The target was Endonuclease III from Bacteria candidate phyla.

Target sequence: MKRQEKIELLKKTVFEMFPNAETELEHNNEFQLLIAILMSAQATDKQVNIINRNFFQHLISPQDGLNLGVEEITDFINSVSFFNNKAKNIYKTCEILVHKYNSVPPKTLDELTSLPGVGIKTAKVFLSVTENAPYLGVDTHVHRVLNRIGIVKTKTPLETDKKASKIFSASDLGPLHNTLVLFGRYHCTARKPKCYNCKITEGCSYKFKNFEEK

Starting minibinder sequence: DEDEEAAEQFVNESMFDLLEEVMDLALFFIGSPKLQKKVVKEFYKEQREVIKKAAKYFKNNPKKLEKLIDRVEKSENKKLKKYQKALEKEQQ

A model of the two together, with the target as the first chain:
């Protein structure tokens, strides 16, 4: 199967499977989304969401972070991995947002990556979600899926991001981000991909396909 | 060769996934040393199964398989131990 045929089959399949794909990080505003993404470093969305159901009742705006202080922020998030460093970064980010950005998260890569604990991938994910920016946001899930199917042949998510950005149309990159993450997370999993229930199987180049449902 | 390269990629992807799963479960069972110990035991069991699946593709290159196993034991197990220490410290 040619690469373009694989692309069209993938798009059709994942958009049918996940027609309303959104970030799984729970949030009520863009500030909370930024904090949730920051907290998700070396943690799962599930861990972050459990904590934030309580935390986000007390952290609605950056000013709330200043009013809470590092110690109380730590108390809310102490069950997430590396919480001491994350609490300090959350407080400092709140301080910057209040004093420099009028309590509103900035909307450029440069400004976002200037925030403590916010790297290029975090900033791209935030902009993809909030602005429909044309970023695929290639994590390990998207990297795995595109390599397995044979759409790319790359060794790192960064290489995959560069190639996928040229391969997919700009209008597809935003919508594909969440759908490909969910597809990799719940269907084309690392250890036991659900190839027995995959419409892409005949066009997929993966050599370790799993046809055992258990 | 391409089969060996694919098998190595499978191991890398599987170990990353397994570590994430173990970190979620260990955090979920925070405050229960017995259950955390069981989660760690299951990690090593699943790691062996991943290596076993990959090993079939290294019959013509056992040295490369040995390097892969050594890397998994030194790198991925070290990451798990760091995480366990971090959890113990944060619980105090």
């Amino acid at each position: 199967m040619k690469r373009q045929e694989k692309i069209e089959l993938l798009k059709k399949t994942v958009f049918e499977m996940f027609p309303n794909a959104e970030t799984e990080l729970e949030h009520n505003n863009e500030f909370q989304l930024l904090i949730a993404i920051l907290m998700s470093a070396q943690a799962t969305d599930k861990q972050v969401n459990i904590i934030n159901r309580n935390f986000f009742q007390h952290l609605i705006s950056p000013q709330d972070g200043l009013n809470l202080g590092v110690e109380e922020i730590t108390d809310f998030i102490n069950s997430v991995s590396f919480f001491n460093n994350k609490a300090k970064n959350i407080y400092k980010t709140c301080e910057i947002l209040v004093h420099k950005y009028n309590s509103v998260p900035p909307k450029t890569l440069d400004e976002l990556t200037s925030l403590p604990g916010v790297g290029i991938k975090t900033a791209k994910v935030f902009l993809s979600v909030t602005e429909n920016a044309p970023y695929l946001g290639v994590d390990t899930h998207v990297h795995r899926v595109l390599n397995r199917i044979g759409i790319v042949k790359t060794k790192t998510p960064l290489e995959t991001d560069k190639k996928a950005s040229k391969i997919f149309s700009a209008s597809d990159l935003g919508p594909l981000h969440n759908t490909l993450v969910l597809f990799g997370r719940y269907h084309c999993t690392a250890r036991k991909p659900k190839c027995y229930n995959c419409k892409i199987t005949e066009g997929c180049s993966y050599k370790f396909k799993n046809f055992e449902e258990k | 060769d391409e089969d060996e390269e694919a098998a190595e990629q499978f191991v890398n992807e599987s170990m990353f996934d397994l570590l994430e799963e173990v970190m979620d479960l260990a955090l979920f069972f925070i405050g229960s040393p017995k259950l955390q110990k069981k989660v760690v035991k299951e990690f090593y069991k699943e790691q062996r199964e991943v290596i076993k699946k990959a090993a079939k593709y290294f019959k013509n290159n056992p040295k490369k398989l040995e390097k892969l196993i050594d890397r998994v034991e030194k790198s991925e197990n070290k990451k798990l131990k760091k995480y366990q220490k971090a959890l113990e410290k944060e619980q105090q």

Every effect described here rests on an assessment of a predicted interface, so structures and outcomes alike were computed rather than measured.

## Trial 1: Asp17Glu

When introduced into the binder's first helix, Asp17Glu greatly improved predicted binding. The aspartate had rested against the target's Ala190 and formed a salt bridge with Arg191. Glutamate kept both contacts, reached Thr189, and hydrogen-bonded to the backbone of Ala190 and Arg191. Its extra methylene probably brought the same charge within reach of that loop's backbone. Farther away, binder Leu27 met target Val80, and binder Glu90 met target Ser79. This variant became the parent sequence, the one on which further edits were made.

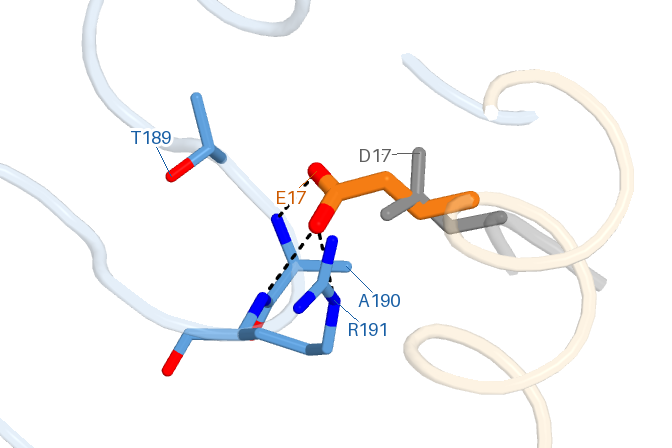
Asp17Glu, with the old side chain in gray, the new one in orange, and target residues Thr189, Ala190 and Arg191 in blue. These views use one predicted model apiece and draw its polar contacts as dashes; some don't hold up in repeat predictions, and the text doesn't count them.

## Trial 2: Lys53Glu

The Lys53Glu variant was predicted to be a much weaker binder than the parent sequence, and was dropped. This lysine, in the binder's second helix, had only grazed target Arg191, and glutamate made no lasting contact. So the contacts explained little, though another acid near those already surrounding Arg191 may have caused repulsion within the binder.

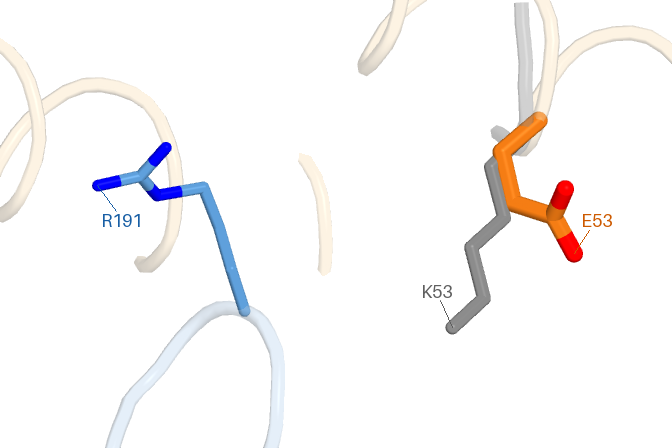
Lys53Glu beside the target's Arg191.

## Trial 3: Glu17Tyr

Benchmarked against the parent sequence, the Glu17Tyr variant ranked far lower for predicted binding. Glutamate had held the target's Thr189 to Arg191 loop through charge and hydrogen bonds; with tyrosine, the binder could not be placed reliably. A bulky, neutral ring presumably could not stand in for the carboxylate, and Glu17 stayed.

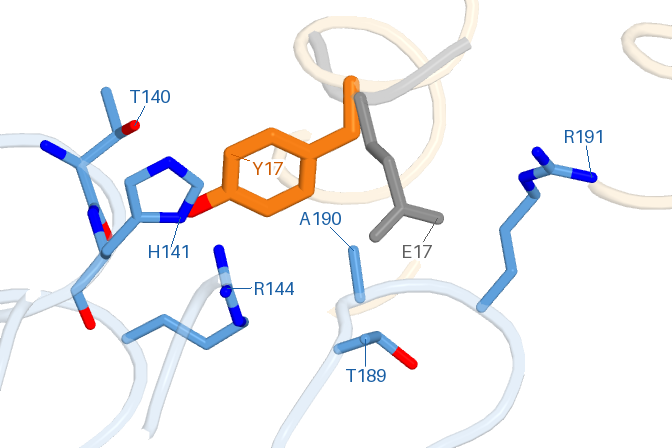
Glu17Tyr laid onto the parent sequence's pose, among target residues including Arg144, Thr189, Ala190 and Arg191.

## Trial 4: Glu5Gln

For the Glu5Gln variant, modelled binding deteriorated, and the edit was left behind. The glutamate, early in the first helix, had brushed target Lys155. Glutamine had no regular partner, and binder Leu27 lost touch with target Val80. Since the two side chains are similar in size, we can suspect the loss of a loose electrostatic attraction.

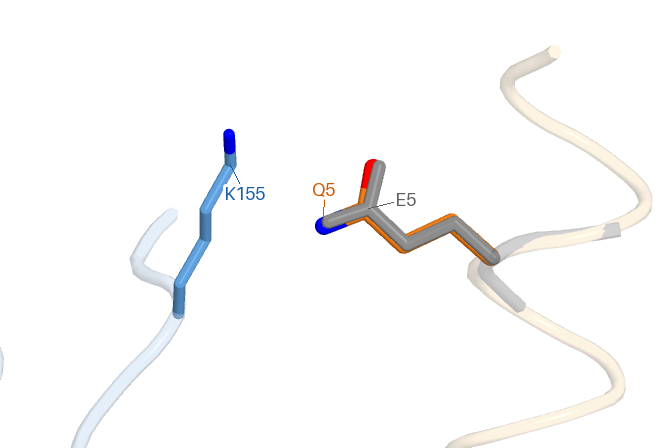
Glu5Gln near target Lys155, with the earlier binder laid onto the new pose.

## Trial 5: Asp3Met

Predicted engagement of the target by the Asp3Met variant waned sharply. At the start of the first helix, aspartate had formed a salt bridge with target Lys207. Methionine has no charge to offer a lysine, which may be why no dependable arrangement of the complex emerged. The aspartate was retained.

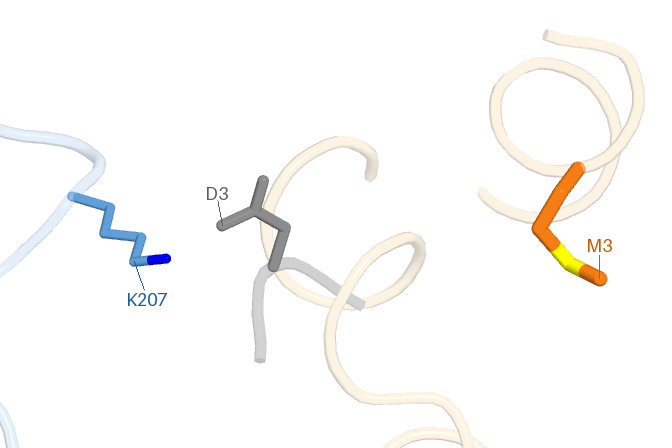
Asp3Met laid onto the parent sequence's pose, beside target Lys207.

## Trial 6: Glu90Tyr

When introduced into the binder's third helix, Glu90Tyr had essentially no effect on predicted binding. Glutamate had leaned on target Ser79, and tyrosine did likewise, suggesting that this contact did not depend on charge. The edit was not carried forward.

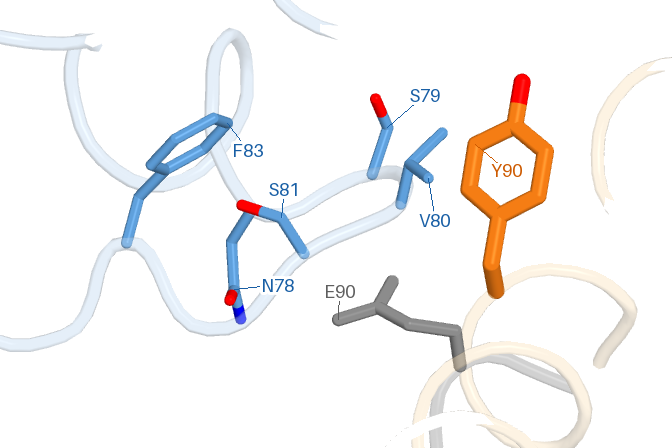
Glu90Tyr with target residues Asn78 to Ser81 and Phe83.

## Trial 7: Asp3Leu

The Asp3Leu variant was computed to be a far weaker binder than the parent sequence, and was set aside. Leucine removed the charge that had paired with target Lys207, and the binder's position became uncertain. Two differently shaped hydrophobic residues had now fared alike, which pointed to the missing acid as the cause.

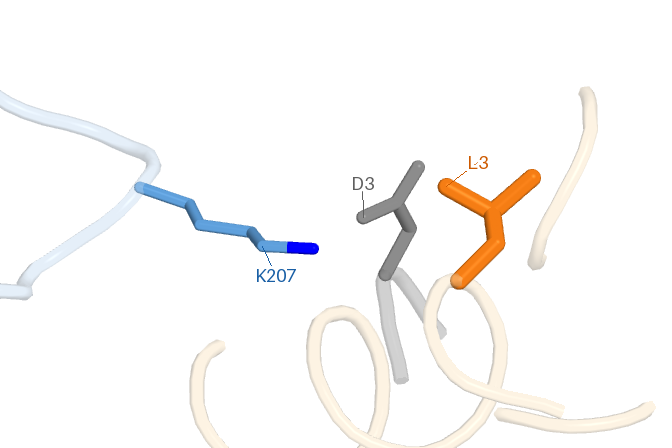
Asp3Leu next to the target's Lys207.

## Trial 8: Tyr83Phe

Compared with the parent sequence, the Tyr83Phe variant ranked much lower for modelled binding. This third-helix tyrosine had hydrogen-bonded to target Gln47, whereas phenylalanine settled against target Ile50, and the whole binder shifted. Binder Phe16 moved from target Thr140 to Thr44, and binder Met23 met target Gln47. Meanwhile, binder Phe10 left target Phe208, and binder Asp24 lost its hydrogen bond to target Thr44. Notice that only a hydroxyl had been removed, so that group apparently helped keep the binder in register. Tyr83 stayed.

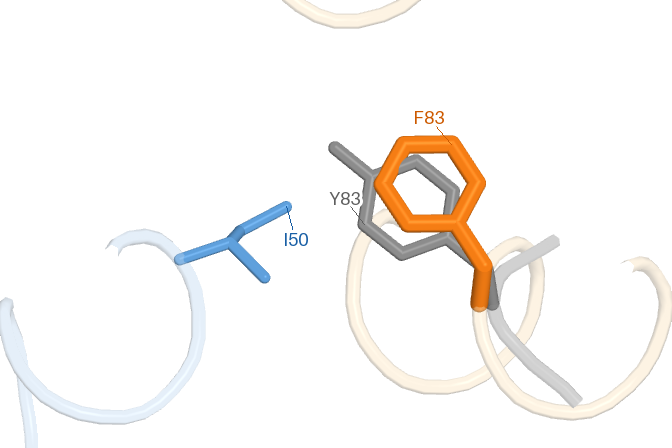
Tyr83Phe and target Ile50, with the earlier binder laid onto the new pose.

## Trial 9: Phe10Ile

For the Phe10Ile variant, expected binding deteriorated severely, so the phenylalanine remained. From the first helix, its ring had lain against target Phe208; isoleucine left no trustworthy placement to inspect. A shorter, branched side chain probably could not supply the same broad aromatic surface.

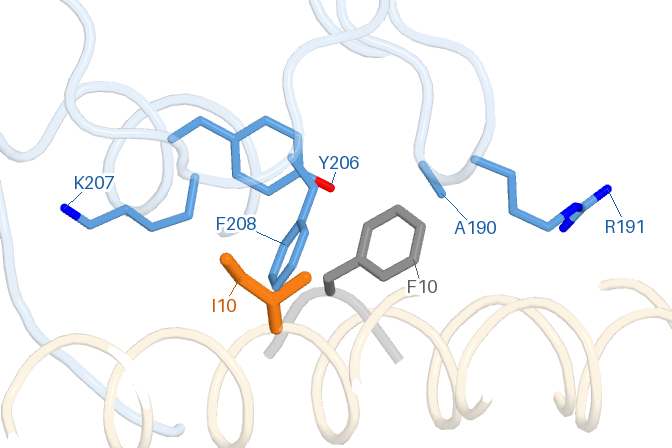
Phe10Ile with target Ala190, Arg191 and Tyr206 to Phe208.

## Trial 10: Ser14Tyr

Modelled engagement of the target by the Ser14Tyr variant fell steeply, and the edit was discarded. The small first-helix serine had sat against target Arg191, while the tyrosine variant had no well-defined docking position. There was probably too little room for a ring so close to that arginine.

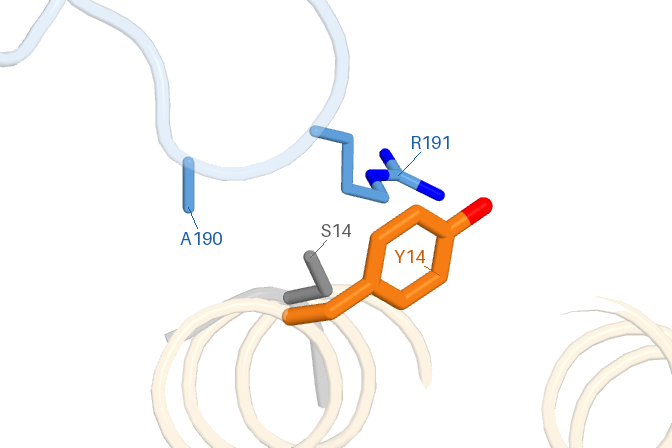
Ser14Tyr facing target Ala190 and Arg191.

## Trial 11: Leu18Lys

When introduced into the first helix, Leu18Lys badly impaired predicted binding. Leucine had given target Arg191 a nonpolar surface to rest on, and with lysine the geometry of the complex was uncertain. The new positive charge may have repelled the arginine or competed for its acidic partners. The parent sequence kept its leucine.

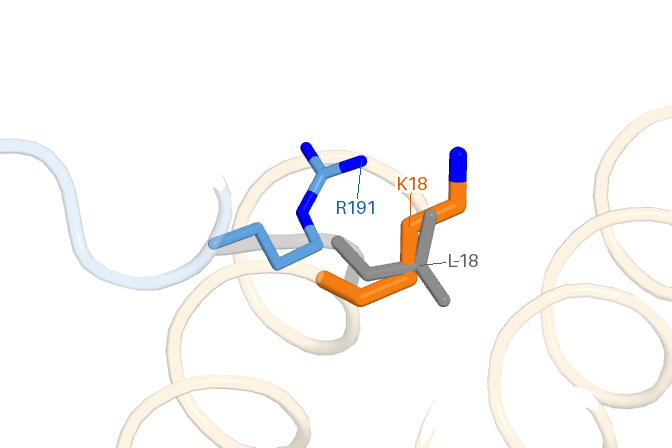
Leu18Lys alongside target Arg191.

## Trial 12: Glu13Lys

The Glu13Lys variant was predicted to bind far more weakly than the parent sequence, and went no further. This first-helix glutamate had touched target Arg144 and formed a salt bridge with Arg148 on the same target helix. Lysine would bring a positive charge toward both arginines, a likely reason why no convincing placement appeared.

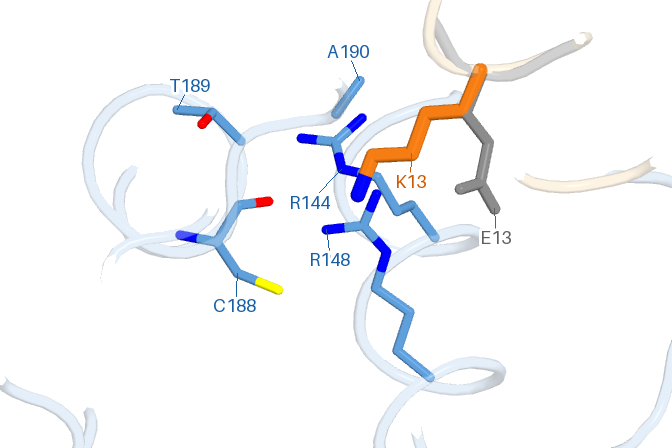
Glu13Lys laid onto the parent sequence's pose, near target Arg144, Arg148 and Cys188 to Ala190.

## Trial 13: Glu20Lys

Set against the parent sequence, the Glu20Lys variant ranked lower for computed binding and was not kept. Glutamate, in the first helix, had pressed against target Thr44, while lysine merely skimmed that residue and its neighbours Gln42 and Ala43. Binder Asp24 and Leu27 picked up target Gln47 and Ser79, respectively, and binder Glu90 traded target Ser79 for Phe83. Those adjustments apparently did not offset the looser fit or the reversed charge.

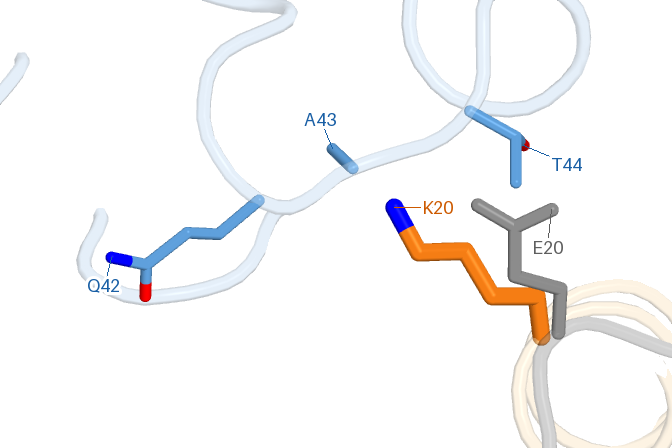
Glu20Lys beside target Gln42, Ala43 and Thr44.

## Trial 14: Glu21Tyr

For the Glu21Tyr variant, predicted binding worsened greatly. This glutamate had supplied another salt bridge from the first helix to target Arg191, and tyrosine found no stable partner. Binder Asp24 also lost target Lys46, while binder Leu27 replaced Glu90 against target Ser79. The broken salt bridge was the likeliest explanation, and Glu21 remained.

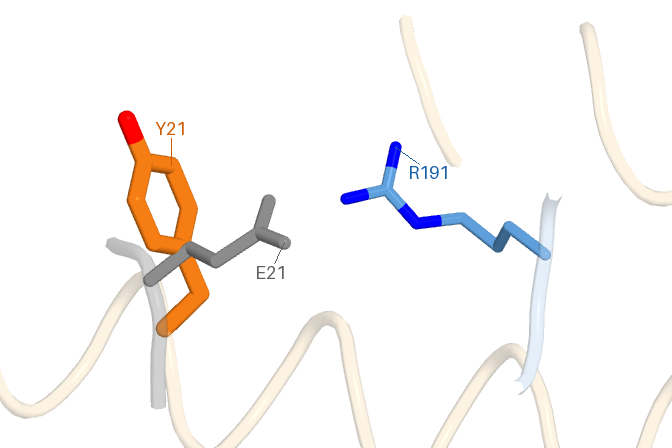
Glu21Tyr with the target's Arg191.

## Trial 15: Ala86Gln

Predicted engagement of the target by the Ala86Gln variant intensified. Alanine, in the third helix, had made no consistent contact. Glutamine reached across to hydrogen-bond with the backbone of target Asn78 and Val80 and to lie against target Phe83. Around it, binder Tyr83 gained a hydrogen bond to the backbone of target Ser79, and binder Leu87 met the same serine. Binder Glu90 moved from target Ser79 to Asn78, although binder Leu27 let go of target Val80.

A long side chain ending in an amide suits exposed loop backbone, and it probably secured this end of the interface. The variant became the parent sequence, now carrying both Asp17Glu and Ala86Gln.

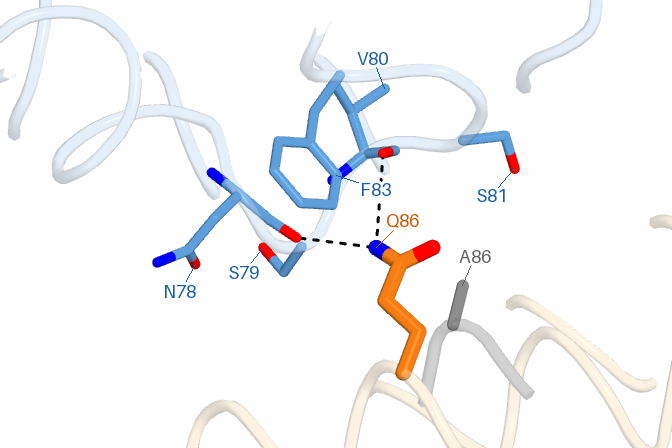
Ala86Gln with target Asn78 to Ser81 and Phe83.

## Trial 16: Glu90Leu

When introduced into this parent sequence, Glu90Leu left predicted binding about the same, and it was not adopted. Glutamate had touched target Asn78 and hydrogen-bonded to it. Leucine gave up the bond but lay against both Asn78 and Ser79, while binder Phe10 gained contact with target Arg191. Either that hydrogen bond contributed little, or the added packing made up for it.

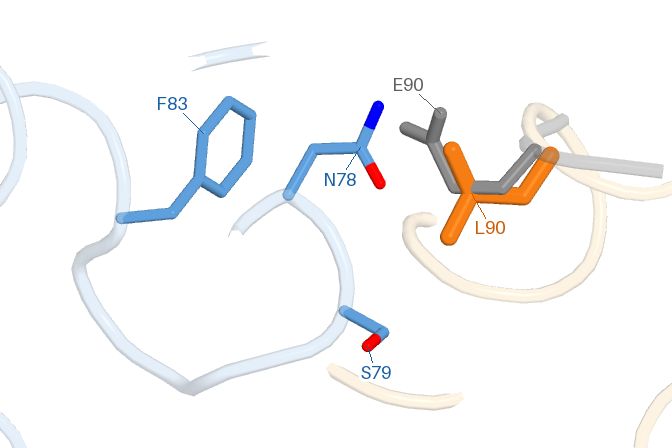
Glu90Leu near target Asn78, Ser79 and Phe83.

## Trial 17: Glu17Asp

The Glu17Asp variant was modelled as a much weaker binder than the parent sequence. Aspartate still touched target Ala190 and paired with Arg191, but lost the bonds to their backbone and the contact with Thr189. Binder Leu27 also left target Ile50, and binder Tyr83 and Gln86 lost their bonds to the target backbone at Ser79 and Asn78, respectively. With charge unchanged, we can infer that reach mattered. Glu17 was kept.

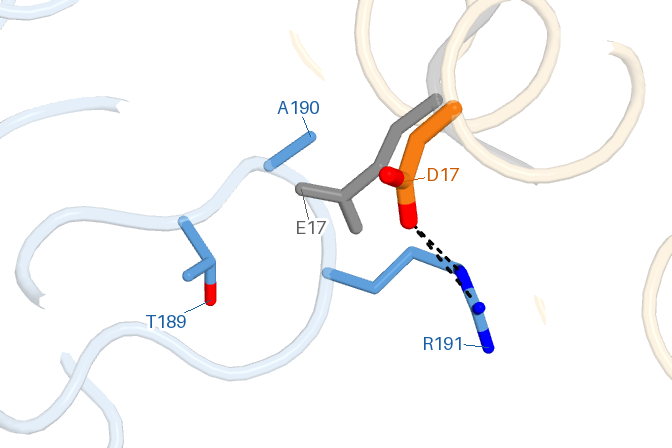
Glu17Asp opposite target Thr189, Ala190 and Arg191.

## Trial 18: Phe28Ile

Benchmarked against the parent sequence, the Phe28Ile variant ranked higher for predicted binding and was carried forward. Late in the first helix, phenylalanine had made no sustained contact with the target. Isoleucine lightly brushed target Lys46 and Ile50, and binder Phe10 gained contact with target Arg191. The smaller side chain may have let the helix seat more comfortably, but such faint contacts did not settle the reason.

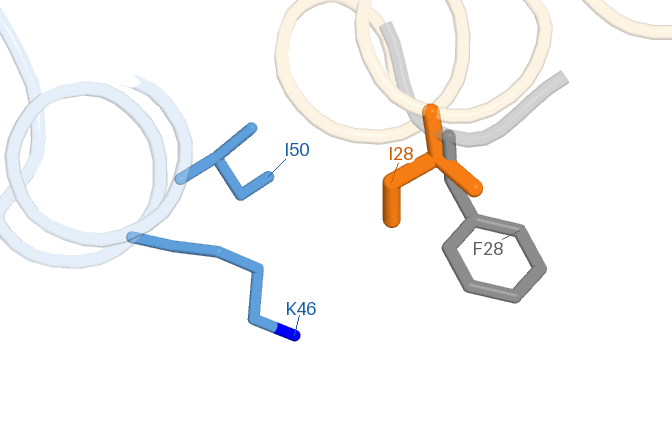
Phe28Ile beside target Lys46 and Ile50.

## What the predictions favored

The best design overall combined Asp17Glu, Phe28Ile and Ala86Gln. It ranked far above the starting sequence for predicted binding, and its interface was modelled with confidence.

Final sequence: DEDEEAAEQFVNESMFELLEEVMDLALIFIGSPKLQKKVVKEFYKEQREVIKKAAKYFKNNPKKLEKLIDRVEKSENKKLKKYQKQLEKEQQ

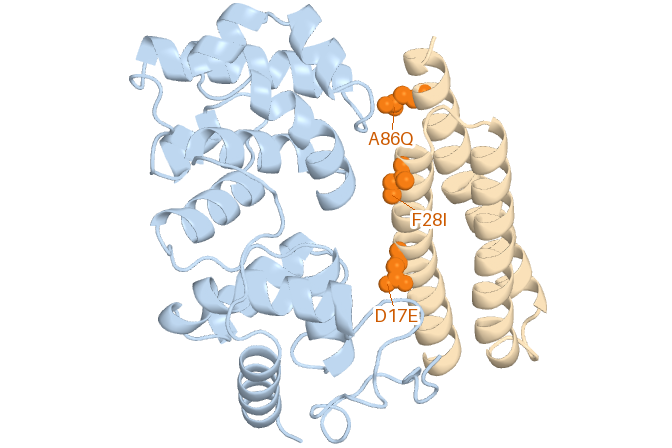
The whole final complex, with the target in pale blue, the binder in pale orange, and the binder's Glu17, Ile28 and Gln86 side chains as orange spheres.

So what did this target want from a binder? Above all, the predictions favored acids facing its basic residues: binder Asp3 at target Lys207, Glu13 at target Arg148, and Glu17 and Glu21 at target Arg191. Position 17 did best with glutamate, long enough to reach the loop backbone. Around that arginine, they preferred the binder's small Ser14 and nonpolar Leu18, with aromatic Phe10 against target Phe208. The binder's Asp24, Glu46, Val50 and Tyr57 were among other interface residues that were never varied.

At the other end, the predictions favored hydrogen bonds from binder Tyr83 and Gln86 to the target's Asn78 to Val80 loop, and isoleucine over phenylalanine at binder position 28. Position 90 tolerated both replacements tried. They argued against lysine at binder positions 13, 18 and 20, tyrosine at 14, 17 and 21, removing the acid at 3 or the hydroxyl at 83, and assuming that charges with little direct contact, such as the binder's Glu5 and Lys53, were free to change.